User: An exposed phenylalanine on a helix marks this site on a putative DNA-damage-inducible protein from Aliivibrio. The binder is a nanobody.

Target: MIYFPYILYKNVLVIYTVNCEVIMRIEMILNSALLPKNGTALIQQEMECRVWQRYPDARIRLRKGTSNHLEIYAPKNDKEAANKLIEEMFNDAEEWLYV

Starting nanobody: DVQLVESGGGLVQAGGSLRVSCAASGRTSSLKQVGWFRQAPGKEREFVAAILLILGFTYYADSVKGRFTISRDSAKNTVYLQMNSLKPEDTAVYYCAAGRKLSLIHPYRPDKYSYWGQGTQVTVSS

Modelled complex:
């Protein structure tokens, strides 16, 4: 059940919504054994460069681990857009990861 | 161009294990993902597993999760599918496929794969 604030003015009910800004979070775990030297840092840098152009407040956290995992916390359309940006980033990997 | 050759298929008893391999040759540096698909007689081809080559992300069909493991040998242009706890319904021709673009969202779709092997038969007896 969602409650919306409203104002009564001259017996006319005025309803407005208070929207909270949703800040995108991207969390990635990488097994760095398959990456070139400094690969994790290069991935962090490139992801920030591409994601912040469209989502300047996105919080991007990349860490090393024994598994590989990507989680994006955002509204559905923004999550899909972020996935596409990351796909494009790695499809161009020869330009930035293996330099 | 890229050629994919599957190997390691055969006959195995239910509950057993088998490893199939996909060896890639040719211009393999362009490959971004590898997938395994299977097709039983009279059925449509179905997705089994995929691996994104740079990221190492893996994906599995629900029917094989916990039983099958996809992996790669970084030095040999070879991708493996380790199949454990095999069931008669796993009987199929297993196809290796490779794509020049990775897909985080739809790695299970066959249209994401440009190259296909000829397949290897896996038969699981009861």
């Amino acid at each position: 059940m969602i409650y919306f604030p409203y104002i009564l003015y001259k017996n006319v009910l005025v309803i407005y919504t208070v929207n909270c800004e949703v800040i995108m979070r991207i969390e990635m775990i990488l097994n760095s054994a398959l990456l070139p030297k400094n690969g994790t840092a290069l991935i962090q840098q490139e992801m920030e460069c591409r994601v912040w152009q469209r989502y300047p407040d996105a919080r991007i956290r990349l860490r090393k681990g024994t598994s590989n995992h990507l989680e994006i916390y955002a509204p559905k359309n923004d999550k899909e857009a972020a996935n596409k940006l990351i796909e494009e980033m790695f499809n161009d990997a020869e330009e930035w990861l293996y330099v | 161009d890229v050629q994919l050759v599957e190997s390691g298929g055969g006959l195995v008893q239910a509950g057993g294990s088998l490893r199939v391999s996909c060896a890639a040759s040719g211009r393999t540096s362009s490959l971004k993902q590898v997938g395994w698909f299977r097709q039983a007689p009279g059925k449509e081809r179905e997705f089994v597993a995929a691996i994104l080559l740079i990221l190492g992300f893996t994906y599995y069909a629900d029917s094989v999760k916990g039983r099958f493991t996809i992996s790669r040998d970084s030095a040999k242009n070879t991708v493996y599918l380790q199949m454990n706890s095999l069931k008669p319904e796993d009987t199929a021709v297993y196809y290796c496929a490779a794509g020049r673009k990775l897909s985080l969202i739809h790695p299970y779709r066959p249209d994401k794969y440009s190259y296909w092997g000829q397949g290897t038969q896996v038969t699981v007896s009861s």

How do they meet?

Advisor: All structures and outcomes here are computed predictions, unverified by measurement. Numbering runs sequentially along each chain, not by an antibody scheme.

That phenylalanine, target F90, lies against binder I54 and L55 in CDR2 and L102 in CDR3. CDR3 follows the target helix from N83 to N91, while binder F57 covers the neighbouring strands and K32 in CDR1 pairs with target E94. Each candidate makes swaps in the parent, meaning the best nanobody so far.

User: Take L55→V, K101→R and I105→L together. L55 touches target F90, K101 touches N91, and I105 meets N83 and K84, with a backbone hydrogen bond to E87. Is predicted binding better, worse or the same?

Advisor: Better, and this becomes the parent. V55 reaches target L30 as well as F90, R101 stays on N91, and L105 keeps its packing without the E87 bond. The added nonpolar contact may help, but no single swap can take the credit.

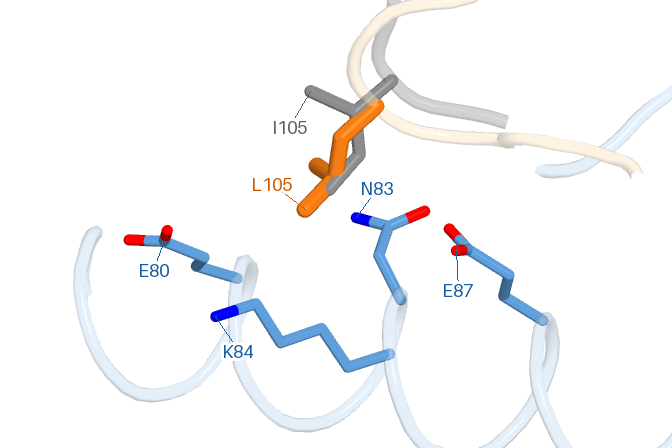
I105→L beside target E80, N83, K84 and E87, with the old side chain gray, the new one orange and target residues blue. Dashes in these pictures mark polar contacts in a single prediction; the text goes by what most predictions agree on, which may be fewer bonds.

User: L102 rests on target E87, F90 and N91, and its backbone bonds to N91. Does L102→Y improve binding?

Advisor: No, predicted binding is far worse. Tyrosine keeps F90 and the backbone bond but loses the other packing, although binder L105 regains its bond to E87. The large polar ring probably fits poorly against the helix.

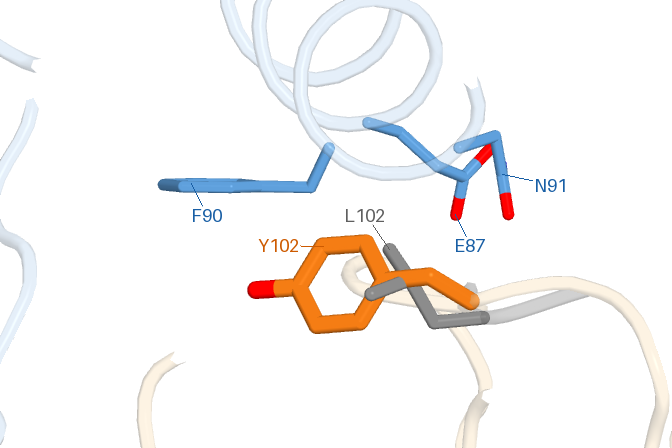
L102→Y with target E87, F90 and N91.

User: G56 in CDR2 only grazes target N68. Would G56→E loosen the grip?

Advisor: No, the modelled grip stays about the same, and the parent is kept. Glutamate leans on target L34, suggesting there is room for a side chain but little to gain from this one.

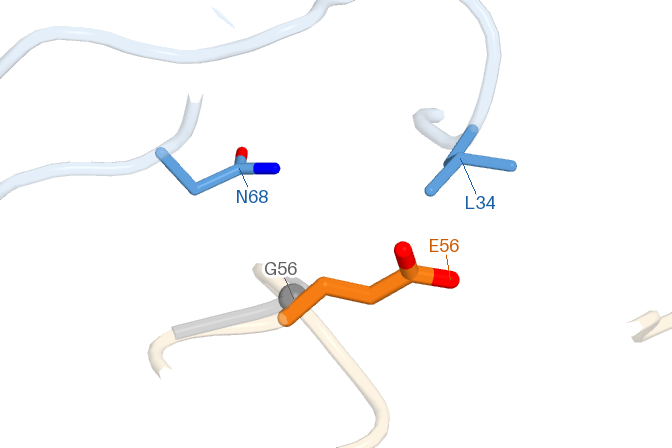
G56→E with target L34 and N68.

User: K32 pairs with target E94 and bonds to the N91 backbone, L102 lies along the helix, and R109 in CDR3 has no stable contact. Would binding suffer with K32→N, L102→I and R109→L?

Advisor: Yes, it is expected to suffer. Neither N32 nor L109 holds the target. I102 keeps its backbone bond but stops packing against target N91, and binder L104 leaves N83. The lost salt bridge and the altered shape at 102 are both plausible causes.

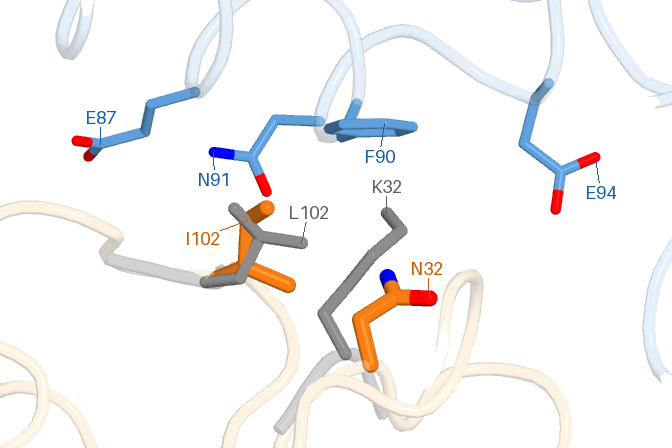
L102→I and K32→N with target E87, F90, N91 and E94.

User: V55 sits against target L30 and F90. Where does V55→A stand relative to the parent?

Advisor: Behind it in predicted binding. Alanine keeps F90 and adds a backbone bond to target N68, and binder F57 now reaches F90, but the contact from 55 to L30 goes. A methyl group is probably too small for this nonpolar space.

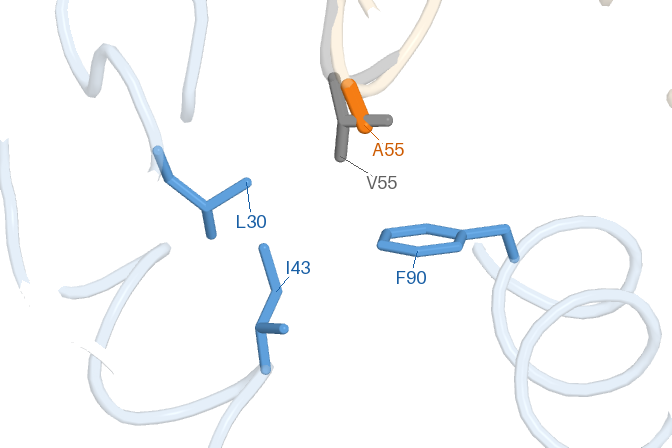
V55→A with target L30, I43 and F90.

User: F57 in CDR2 covers target M28, L30, N68, H69 and L70. Report the expected binding outcome of F57→Y.

Advisor: Likely improved, so this candidate is the new parent. Tyrosine lies against target M28, N68 and H69 and hydrogen-bonds to the backbones of I29 and H69. The backbones of binder T58 and L105 gain bonds to N68 and E87, respectively. Keeping a ring while adding a hydroxyl seems to suit the strands, outweighing contacts lost by binder K32, V55 and L102.

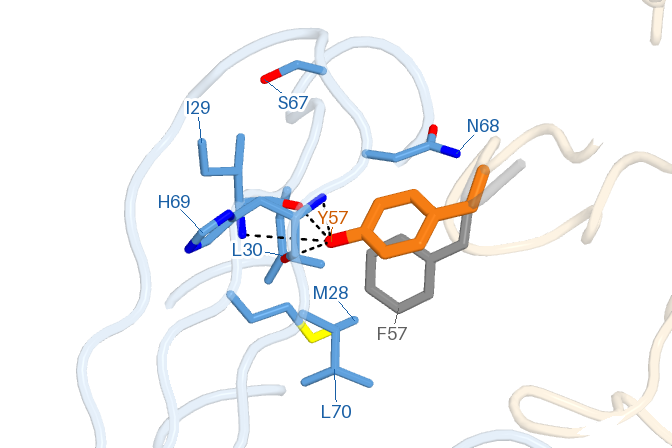
F57→Y with target M28, I29, L30, S67, N68, H69 and L70.

User: L102 now touches target E87 and keeps its backbone bond to N91. Is L102→F better, worse or the same?

Advisor: Worse, by prediction. The ring adds target F90 and binder L105 settles against E87, but binder R101 loses a salt bridge that the parent makes to E88. As with tyrosine, an aromatic ring here may disturb how the loop sits.

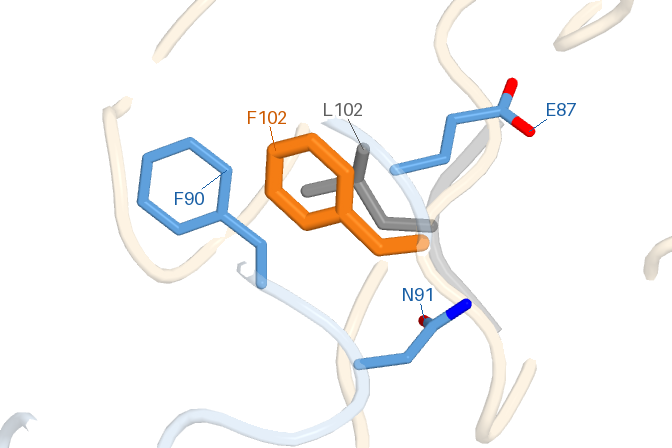
L102→F with target E87, F90 and N91.

User: S103 in CDR3 just brushes target E87. Does S103→G make the nanobody bind better?

Advisor: No, it is predicted to bind worse. Glycine is equally marginal at E87, and the bridge from binder R101 to target E88 disappears. Extra backbone freedom may leave the loop less well organised.

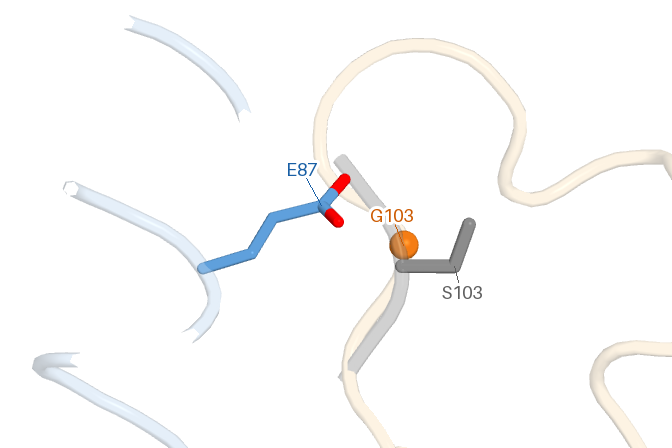
S103→G with target E87.

User: L105 touches target N83, and its backbone bonds to E87. Would the L105→F candidate lose grip?

Advisor: Yes, its computed grip loosens greatly, and the nanobody changes position. F105 lands on target M28, L30, N68, H69, L70 and F90, while binder Y57 moves to N31 and L34. Binder I54 and V55 both leave F90. The new ring appears to compete for the patch that CDR2 occupied.

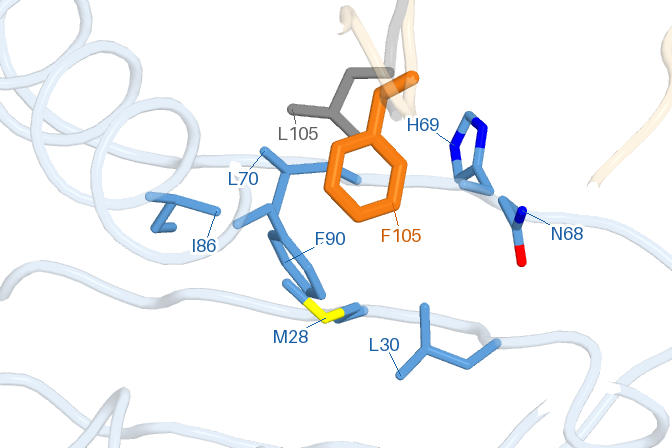
L105→F, with the old binder laid onto the new pose, beside target M28, L30, N68, H69, L70, I86 and F90.

User: R101 meets target E88 and N91, S103 skims E87, and L105 holds N83 and E87. Would binding suffer with R101→K, S103→Q and L105→I?

Advisor: No, it is predicted to hold steady, and the parent stays. K101 keeps only N91, Q103 hardly reaches E87, and I105 keeps only N83. Binder L102 regains target F90, which may offset the lost salt bridge and backbone bond.

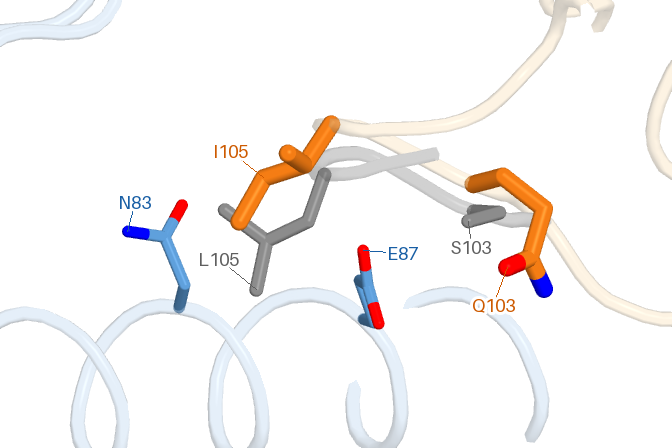
L105→I and S103→Q with target N83 and E87.

User: G56 is in faint contact with target L34 and N68. Where does G56→S stand?

Advisor: Behind the parent in the predictions. Serine touches those residues just as faintly, while binder V55, T58 and R72 gain contacts with target L30, N68 and L34, respectively. The contacts do not explain the decline, particularly as glutamate is tolerated in the earlier parent.

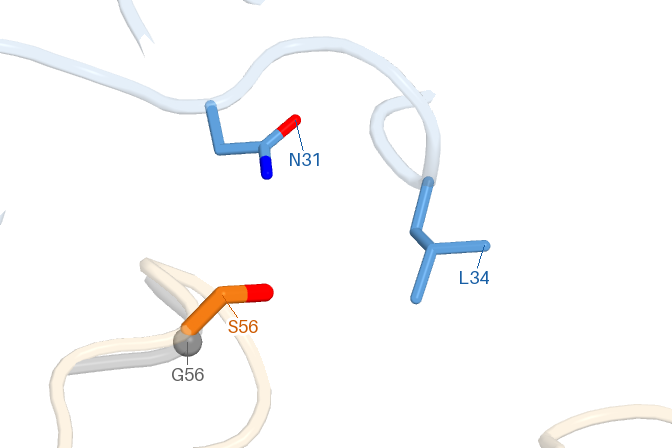
G56→S with target N31 and L34.

User: S29 in CDR1 grazes target E94, and S103 grazes E87. L104 nestles among target L70, I86 and E87, with a backbone bond to E87. What is the expected outcome of S29→F, S103→T and L104→V?

Advisor: Likely severely impaired, with no reliable placement of the nanobody from which to read contacts. Valine may be too short to fill the space that leucine occupies, but the other swaps could contribute.

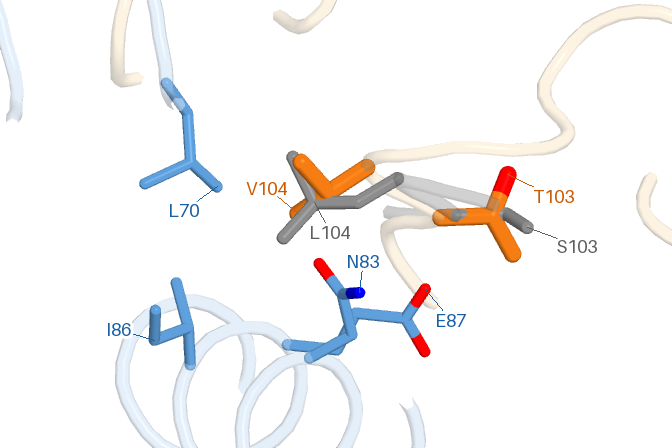
L104→V and S103→T with target L70, N83, I86 and E87.

User: K32 rests on target N91 and forms a salt bridge with E94. Is K32→S better, worse or the same?

Advisor: Worse for predicted binding. Serine scarcely reaches N91, and the bridge is gone. This isolated swap suggests that lysine's length and positive charge matter, consistent with the candidate carrying asparagine here.

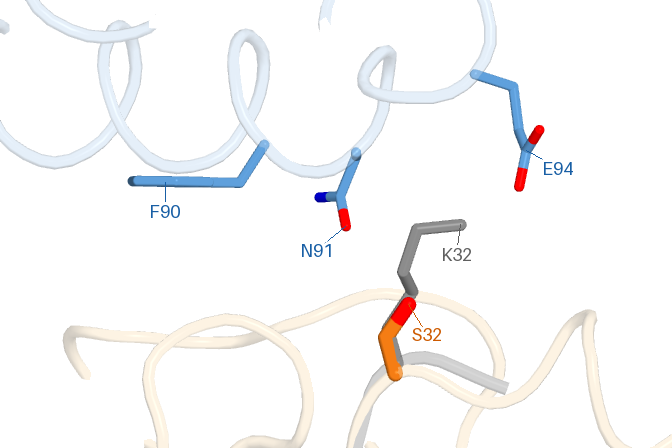
K32→S with target F90, N91 and E94.

User: Does L104→G, at the CDR3 residue against target L70, I86 and E87, improve binding?

Advisor: No, computed binding is far worse, and no dependable arrangement of the complex emerges. Removing the side chain probably takes away a hydrophobic anchor between the target's strand and helix, and may also slacken the loop.

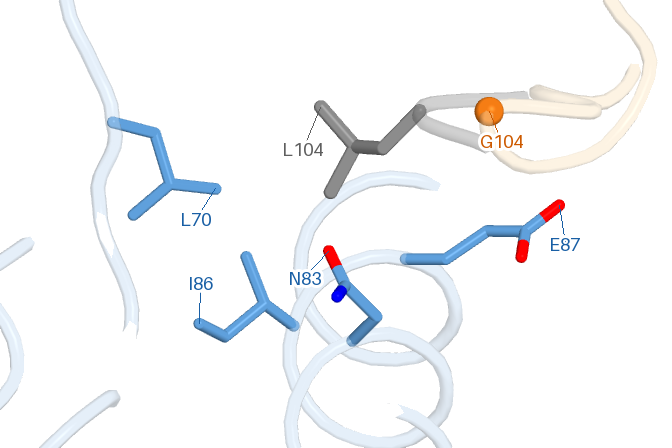
L104→G with target L70, N83, I86 and E87.

User: Y57 bonds to target I29 and H69, the T58 backbone bonds to N68, and S103 lies just by E87. Would Y57→R, T58→I and S103→R cost grip?

Advisor: Yes, the predicted grip weakens sharply and the nanobody shifts. R57 bonds to target N83, I58 has no lasting contact, and R103 remains peripheral. Binder residues 53 to 55 find new backbone bonds, but L104 leaves target L70 and R101 loses E88. Loss of the ring may drive this, though the swaps are not separated.

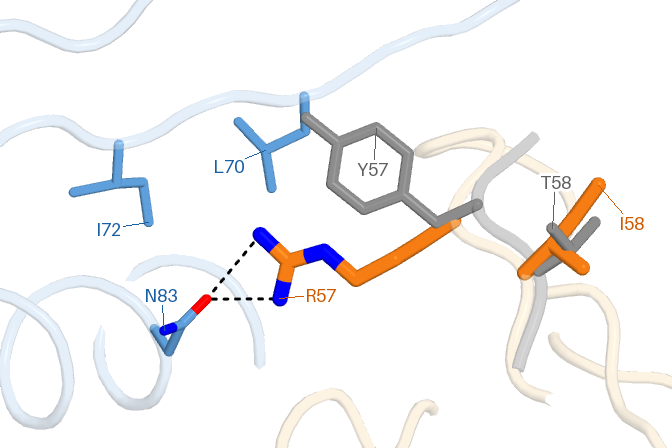
Y57→R and T58→I, with the old binder laid onto the new pose, beside target L70, I72 and N83.

User: L102 has its contact with target E87 and its bond to N91. Would binding suffer with L102→I alone?

Advisor: Yes, it is predicted to suffer badly. Isoleucine keeps both and adds target F90, so the contacts offer no explanation. Branching next to the backbone might strain the loop.

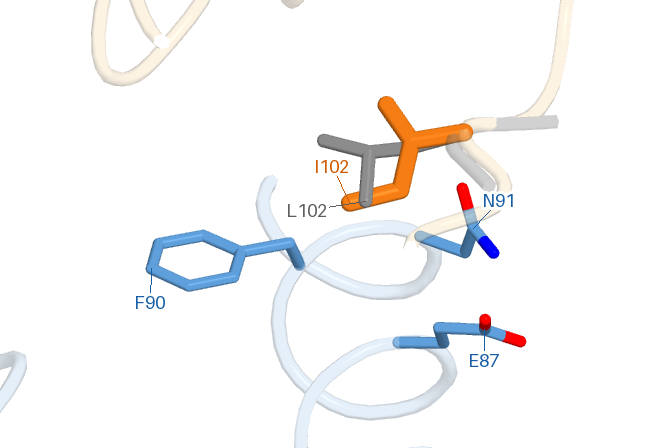
L102→I with target E87, F90 and N91.

User: R100 in CDR3 only brushes target N91. Where does R100→N stand?

Advisor: About level in predicted binding, so it is not carried forward. Asparagine makes the same glancing contact, suggesting that the charge here contributes little.

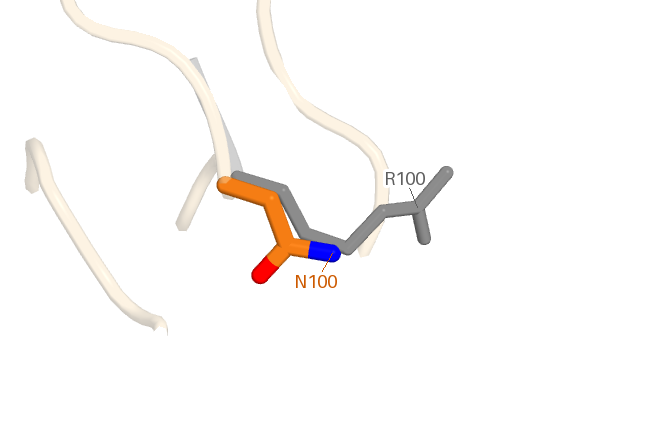
R100→N, with no target residue close enough to draw.

User: Report the expected outcome of L104→F, replacing the leucine that lies against target L70, I86 and E87.

Advisor: Likely improved, and it becomes the parent. Phenylalanine keeps those contacts and the backbone bond to E87 while extending to target M28 and F90. Binder L102 regains F90, though L105 loses its E87 bond. The ring probably fills the hydrophobic space more completely, which fits the poor showing of the glycine and valine candidates.

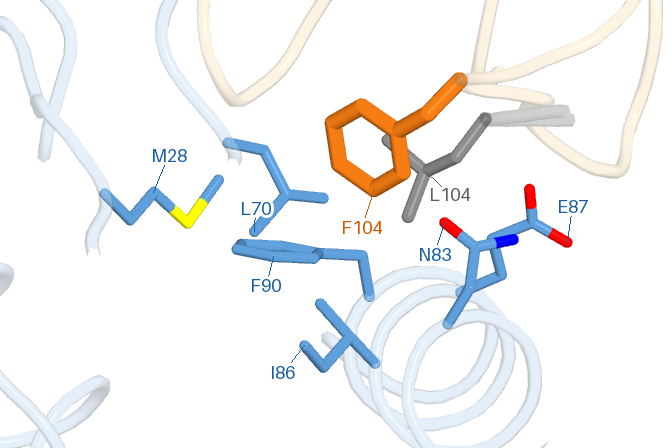
L104→F with target M28, L70, N83, I86, E87 and F90.

User: Y57 covers target M28, N68 and H69 and bonds to the I29 and H69 backbones. Is Y57→E better, worse or the same?

Advisor: Far worse in the predictions, with no trustworthy bound position. Glutamate can accept hydrogen bonds, but it lacks the ring and the hydroxyl donor, and its charge is probably costly on this partly nonpolar patch.

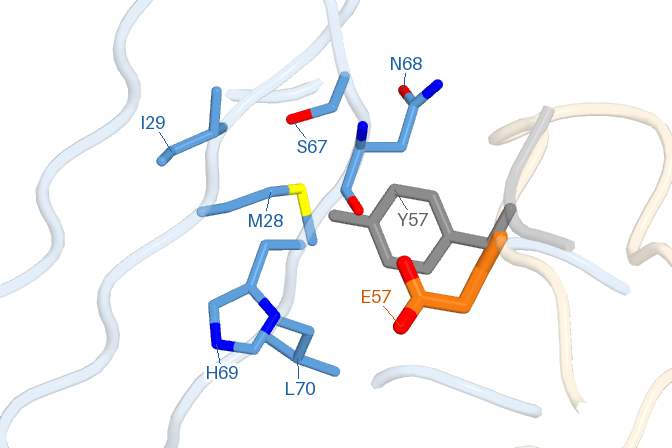
Y57→E with target M28, I29, S67, N68, H69 and L70.

User: Which candidate is best overall?

Advisor: The one carrying L55→V, F57→Y, K101→R, L104→F and I105→L. Its predicted binding is far better than that of the starting nanobody, and its interface is modelled with confidence.

Sequence: DVQLVESGGGLVQAGGSLRVSCAASGRTSSLKQVGWFRQAPGKEREFVAAILLIVGYTYYADSVKGRFTISRDSAKNTVYLQMNSLKPEDTAVYYCAAGRRLSFLHPYRPDKYSYWGQGTQVTVSS

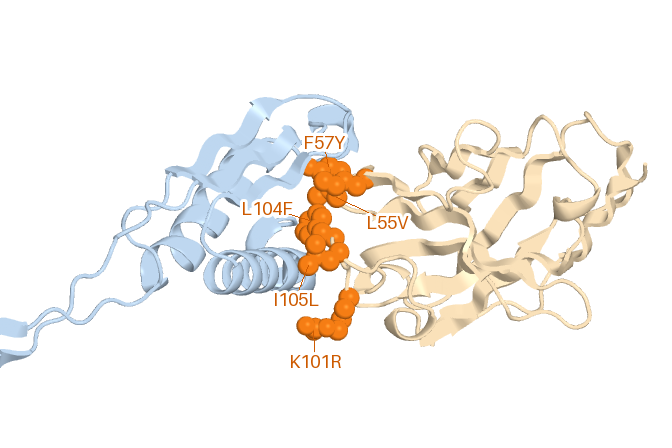
The whole final complex, with the target pale blue, the binder pale orange and side chains that differ from the start as orange spheres.

User: What does this target want from a binder?

Advisor: The predictions favor two aromatic anchors. Tyrosine at binder 57 packs against the target's strands and bonds to the I29 and H69 backbones. Phenylalanine at binder 104 fills the space among target M28, L70, I86 and F90. Around F90, they favor aliphatic binder residues: I54, something larger than alanine at 55, and specifically leucine at 102. Backbone bonds from binder 102 and 104 hold target N91 and E87, and lysine at 32 reaches E94. The bridge from binder R101 to target E88 appears more dispensable.

On the binder, the predictions argue against shrinking 32, 55 or 104, charge at 57, rings or isoleucine at 102, phenylalanine at 105, glycine at 103 and serine at 56. Extra contacts alone are a poor guide, since several candidates gain them and still fall behind.